A nanobody against an ATP synthase delta/epsilon domain protein

The target was a protein from Candidatus Gottesmanbacteria containing the N-terminal domain of the ATP synthase F1 delta/epsilon subunit. Its site spanned several strands and their adjoining loops, mixing aliphatic, aromatic and charged side chains.

Target sequence: MAPLTLHVRINSPEKVIWEGEAEWVSSENTAVKFDILPMHSNFISVIEKKPIRVKSGGKEESYSFDRSVIYAHKNSVLIYTHI

Starting nanobody, 120 residues long: QVQLVESGGGLVQAGGSLRLSCAASGFTSDDGISAWFRRAPGKEREFVAYIILDEDKTEYTDSVKGRFTISRDHAKNTVSLQMNSLRPEDTAVYYCAKLGFDDDEPFEYWGQGTRVTVSA

All structures were computed, and each change in binding reflects a model's assessment of the interface rather than a measurement. Every mutant was compared with its parent, the best design up to that point.

The first mutant, D54S+E105K, changed the binder's Asp54 in the CDR2 loop and Glu105 in CDR3, neither in steady contact with the target. When these swaps were introduced, the predicted complex was about as tight as before, and the parent was kept. Ser54 grazed target Ile44 and Lys105 found no partner, so the altered charges probably had little to act on.

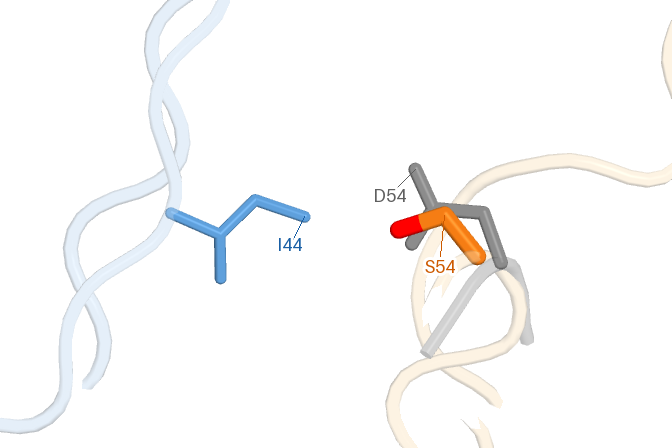
D54S beside target Ile44, with the old side chain gray, the new one orange and the target blue. Dashes in these pictures mark polar contacts in a single prediction; a bond that most other predictions lack is treated as absent in the text.

E55I+P106T replaced binder Glu55 in CDR2, which brushed target Ile44, and Pro106 in CDR3, which brushed target His7, Arg9 and Ser76. This variant was much like the parent in predicted binding and was set aside. Thr106 hydrogen-bonded to target Arg9, and binder Asp54 to target Tyr71, while packing against target Glu14 was lost. New hydrogen bonds may only have repaid the cost of shedding water.

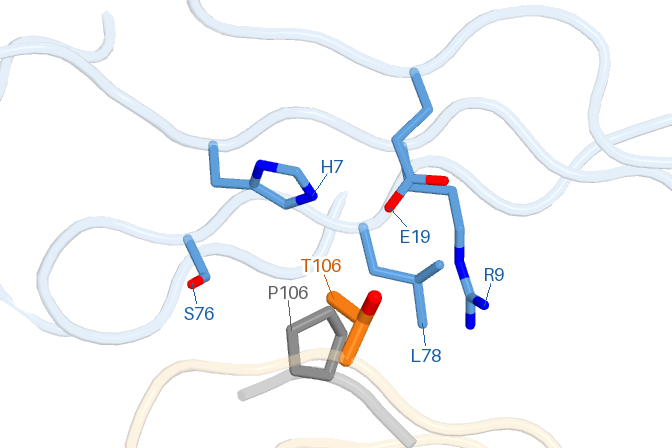
P106T with target His7, Arg9, Glu19, Ser76 and Leu78.

F101Y added a hydroxyl to the binder's Phe101, a CDR3 ring lying against target Tyr71, His73, Ser76, Val77 and Leu78. By the model's reckoning, the mutant was a weaker binder than the parent. It could not be placed reliably on the target, but the closely surrounded ring may have had no room for a polar addition.

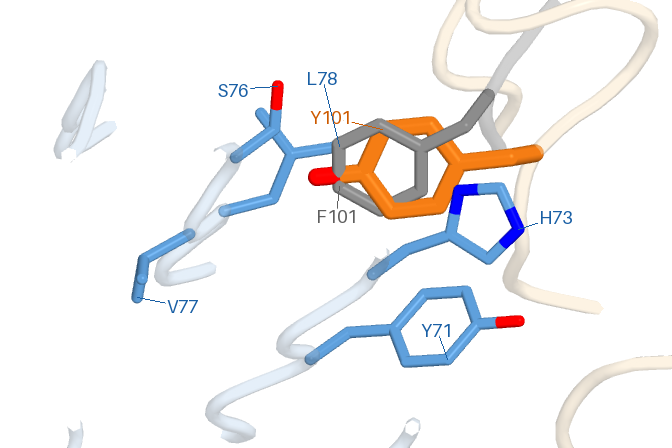
F101Y among target Tyr71, His73, Ser76, Val77 and Leu78.

G32L+E55M+L99K altered Gly32 in CDR1 and Glu55, which skimmed target Tyr71 and Ile44 respectively, and Leu99 in CDR3, which rested on target Leu78 and Tyr80. Following these swaps, the modelled complex was less stable and had no dependable geometry. A lysine charge against hydrophobic residues was a plausible cause, though it was not tested alone.

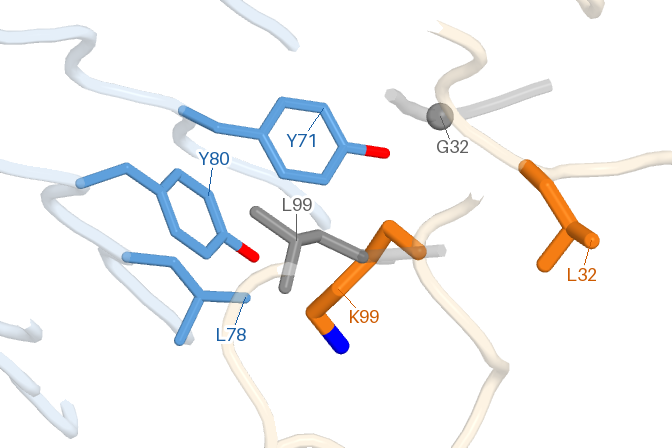
L99K and G32L with target Tyr71, Leu78 and Tyr80.

I52V+F101L+E108L changed the Phe101 ring along with binder Ile52, which leaned on target Ile44 from CDR2, and Glu108, which hydrogen-bonded to target Asn11 from CDR3. In the predictions, the combination appeared to compromise binding. No clear arrangement emerged, and either reduced packing or the loss of a polar partner could have contributed.

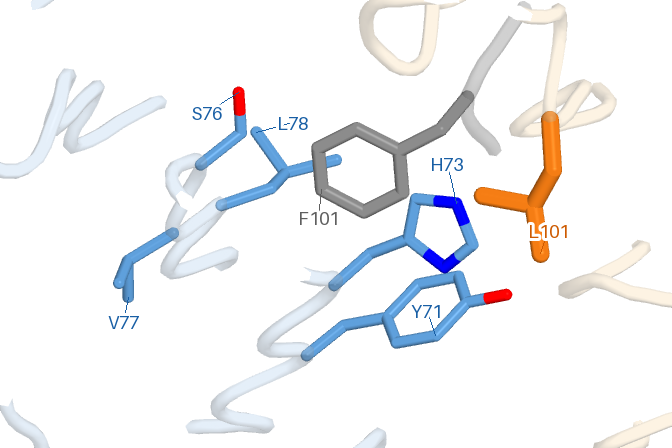
F101L laid onto the parent's pose, with target Tyr71, His73, Ser76, Val77 and Leu78.

E55V+F101L paired the same ring replacement with a swap at the binder's light contact with target Ile44. With both in place, the modelled binder appeared to underperform the parent. Its position was uncertain. Since a similar residue, isoleucine, had been tolerated at position 55, suspicion fell on Leu101.

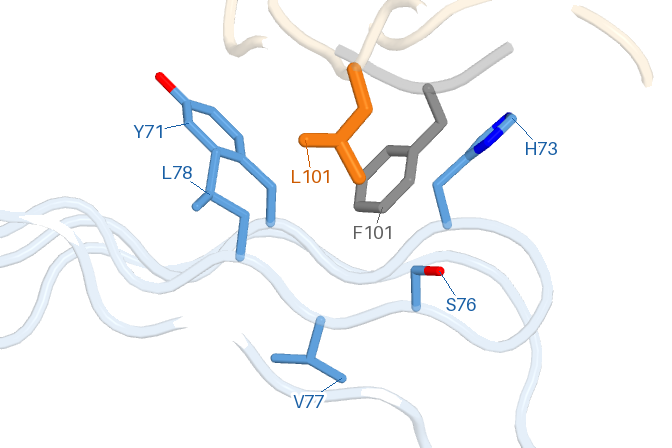
F101L with target Tyr71, His73, Ser76, Val77 and Leu78.

E59S+L99A+D104N shortened Leu99 and neutralized two binder acids. Glu59 in CDR2 had formed a salt bridge with target Arg67, while Asp104 in CDR3 had touched target Lys74 and made a backbone hydrogen bond to target Ser76. When the swaps were introduced, the predicted complex was weaker. It lacked a trustworthy structure, but giving up both an ion pair and hydrophobic bulk was probably costly.

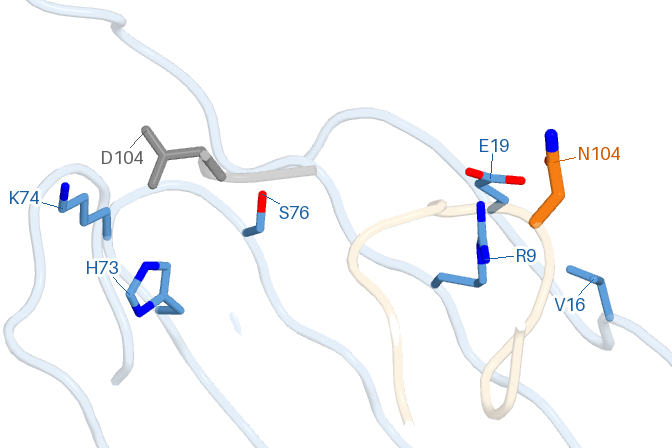
D104N laid onto the parent's pose, with target residues including His73, Lys74 and Ser76.

Y50F+L99R+F101D removed the hydroxyl from Tyr50 in CDR2, which lay on target Val69 and Ile83, and put charges at the two CDR3 positions packed around target Leu78. This variant was a weaker predicted binder than the parent, with no settled placement. Burying those charges seemed the likeliest penalty, although the effect of Phe50 could not be separated.

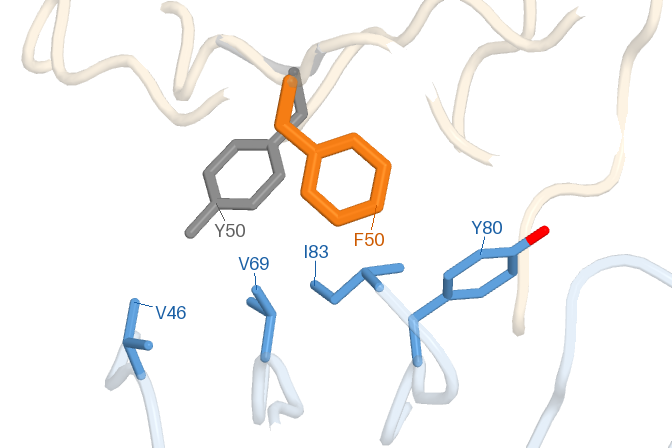
Y50F laid onto the parent's pose, with target Val46, Val69, Tyr80 and Ile83.

L99G alone removed the binder side chain that covered target Leu78 and Tyr80. By the model's reckoning, the mutant bound more weakly than the parent. Its contacts could not be assigned, but the result suggested that leucine itself mattered, through packing or by restraining a loop that glycine would loosen.

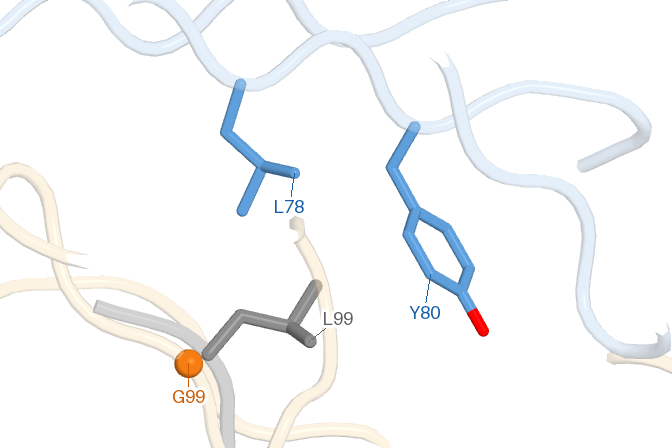
L99G laid onto the parent's pose, with target Leu78 and Tyr80.

S34M+F101V+F107Y exchanged the ring beside target Tyr71 and His73 for a small branched side chain. It also altered Ser34 in CDR1 and Phe107 in CDR3, neither of which steadily touched the target. Following these swaps, the predicted complex was far more stable, and the mutant became the parent.

The binder shifted on the site. Tyr107 hydrogen-bonded to target His7 and packed against it, Arg9 and Leu78, while Met34 and Val101 made no steady contact. The backbone of binder Gly100 hydrogen-bonded to target Tyr71 and Tyr80. A new seating may explain why Phe101 was now dispensable, but no single swap could be credited.

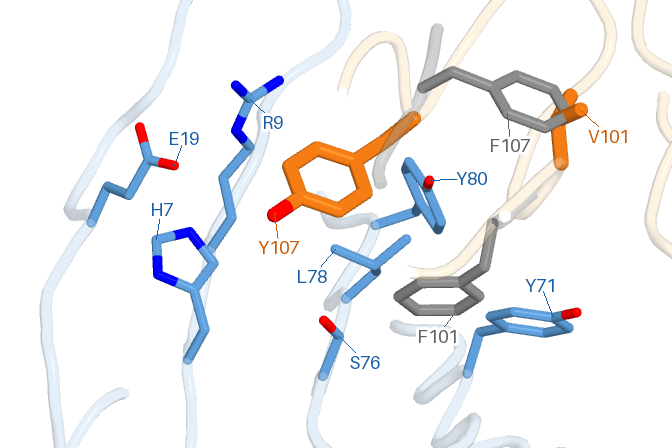
F107Y and F101V with target residues including His7, Arg9, Tyr71, Leu78 and Tyr80.

I33L+D54S+K57R changed Ile33 in CDR1 and Lys57 in CDR2, which just reached target Val69 and Val46 respectively, plus the unengaged Asp54. In the predictions, this set appeared to compromise binding severely. Arg57 packed against target Val46, but Leu33 had no steady contact, and the binder's backbone hydrogen bonds from Tyr60 to target Arg67 and from Gly100 to target Tyr71 disappeared. New contacts around that tyrosine apparently did not compensate.

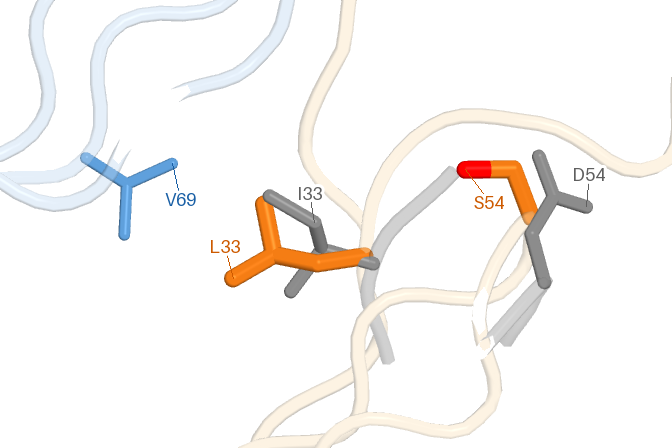
I33L and D54S with target Val69.

E59W+G100W+D102L put bulky hydrophobic groups in place of three binder residues: Glu59, paired with target Arg67; Gly100, bonded to the two target tyrosines; and Asp102, which grazed target His73 and Leu78. With these in place, the modelled binder appeared to fall far short of the parent. No reliable structure resulted, but a broken salt bridge and crowding at position 100 were both reasonable explanations.

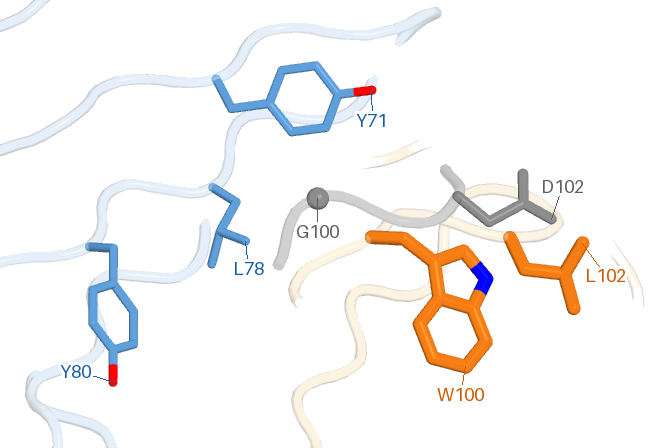
G100W and D102L with target Tyr71, Leu78 and Tyr80.

E105K was then made alone. In this parent, binder Glu105 formed a salt bridge with target Arg9 but also lay near the negative charge of target Glu19. When the swap was introduced, the predicted complex was tighter, and the mutant became the parent. Lys105 made no steady contact, so relief of repulsion may have outweighed the lost bridge. That would fit the neutral result of D54S+E105K, made when Glu105 was not yet engaged.

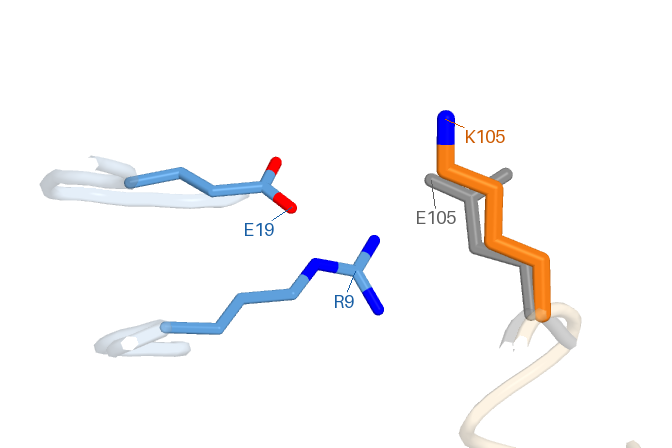
E105K with target Arg9 and Glu19.

D31P+D54S removed an acid from each of CDR1 and CDR2, neither in steady contact with the target. This variant was a stronger predicted binder than the parent and replaced it. Pro31 and Ser54 only brushed target Tyr71 and Ile44 respectively, but the binder shifted again. Its Asp30 and the backbone of Gly32 now hydrogen-bonded to Tyr71 in place of Gly100, while its Arg39 lost a salt bridge to target Glu14. Proline may have shaped CDR1 favorably, though it was never tested alone.

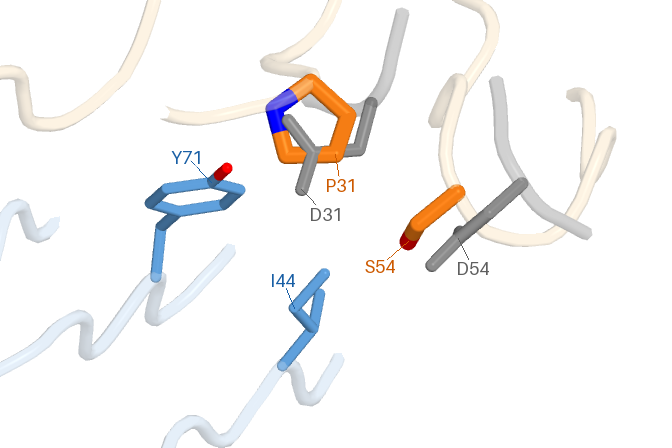
D31P and D54S with target Ile44 and Tyr71.

L99Y+G100W enlarged binder Leu99, which rested on target Tyr80, and Gly100, now lightly touching target Tyr71 and Leu78. By the model's reckoning, the mutant was a far weaker binder than the parent. It found no convincing fit, perhaps because two large rings could not be housed so close to the target.

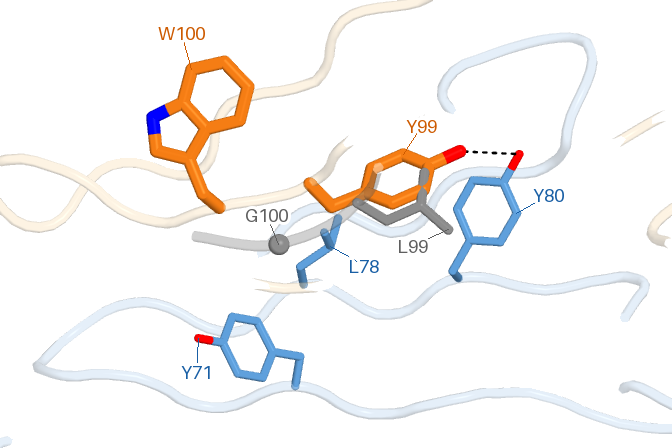
L99Y and G100W with target Tyr71, Leu78 and Tyr80.

P106N+Y107L replaced binder Pro106, by now nestled against target His7, Arg9, Ser76 and Leu78, and Tyr107, which only skimmed target Arg9 and Leu78. Following these swaps, the predicted complex was far less stable. Asn106 made no steady contact, Leu107 scarcely reached target Arg9, and the CDR1 bonds to target Tyr71 vanished. Losing the proline's packing and rigidity may have unsettled the wider interface, although Leu107 could have shared the blame.

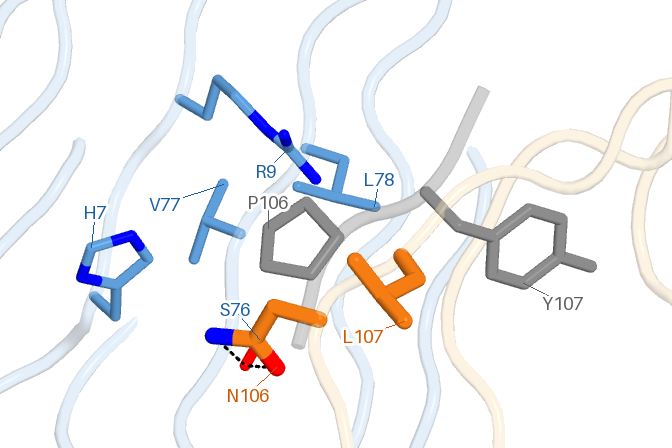
P106N and Y107L with target His7, Arg9, Ser76, Val77 and Leu78.

The best design overall carried D31P+S34M+D54S+F101V+E105K+F107Y. It had a confidently modelled interface and was predicted to bind far better than the starting nanobody.

Final sequence: QVQLVESGGGLVQAGGSLRLSCAASGFTSDPGIMAWFRRAPGKEREFVAYIILSEDKTEYTDSVKGRFTISRDHAKNTVSLQMNSLRPEDTAVYYCAKLGVDDDKPYEYWGQGTRVTVSA

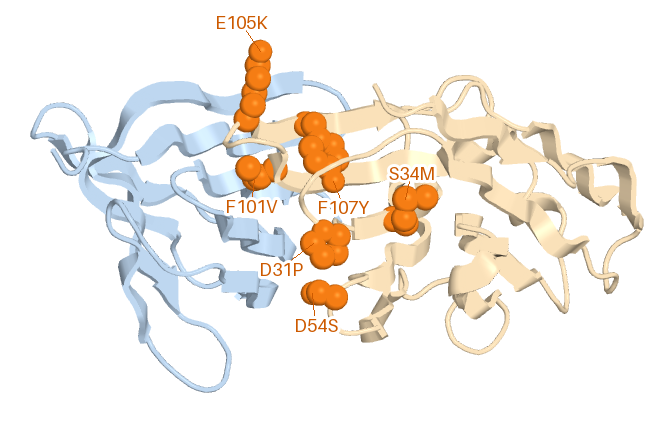
The final complex, with the target pale blue, the binder pale orange and the changed side chains as orange spheres.

The predictions favored a binder that covered the target's strands with compact hydrophobic side chains: Leu99 on target Tyr80, Val101 on Tyr71 and His73, Pro106 around Leu78, Ile33 on Val69 and Tyr71, and Ile52 on Ile44. The binder's aromatic Phe37, Phe47, Tyr50 and Trp110 together covered target loop residues Pro13 and Ile83. Polar links completed the interface, from binder Asp30 and Gly32 to target Tyr71, Arg45 to Glu14, Glu59 to Arg67, Asp104 to Ser76, and Glu108 to Tyr80.

The model preferred lysine to glutamate at binder position 105 once it lay near target Glu19. It favored Val101 in company with Met34 and Tyr107, and Pro31 with Ser54. It disfavored every mutant that replaced Leu99, put tryptophan at 100, or put tyrosine, leucine or aspartate at 101, as well as the one that removed Pro106 after it had become closely packed. Most of these carried several swaps, so the preferences are best applied in combination and rechecked whenever the binder shifts.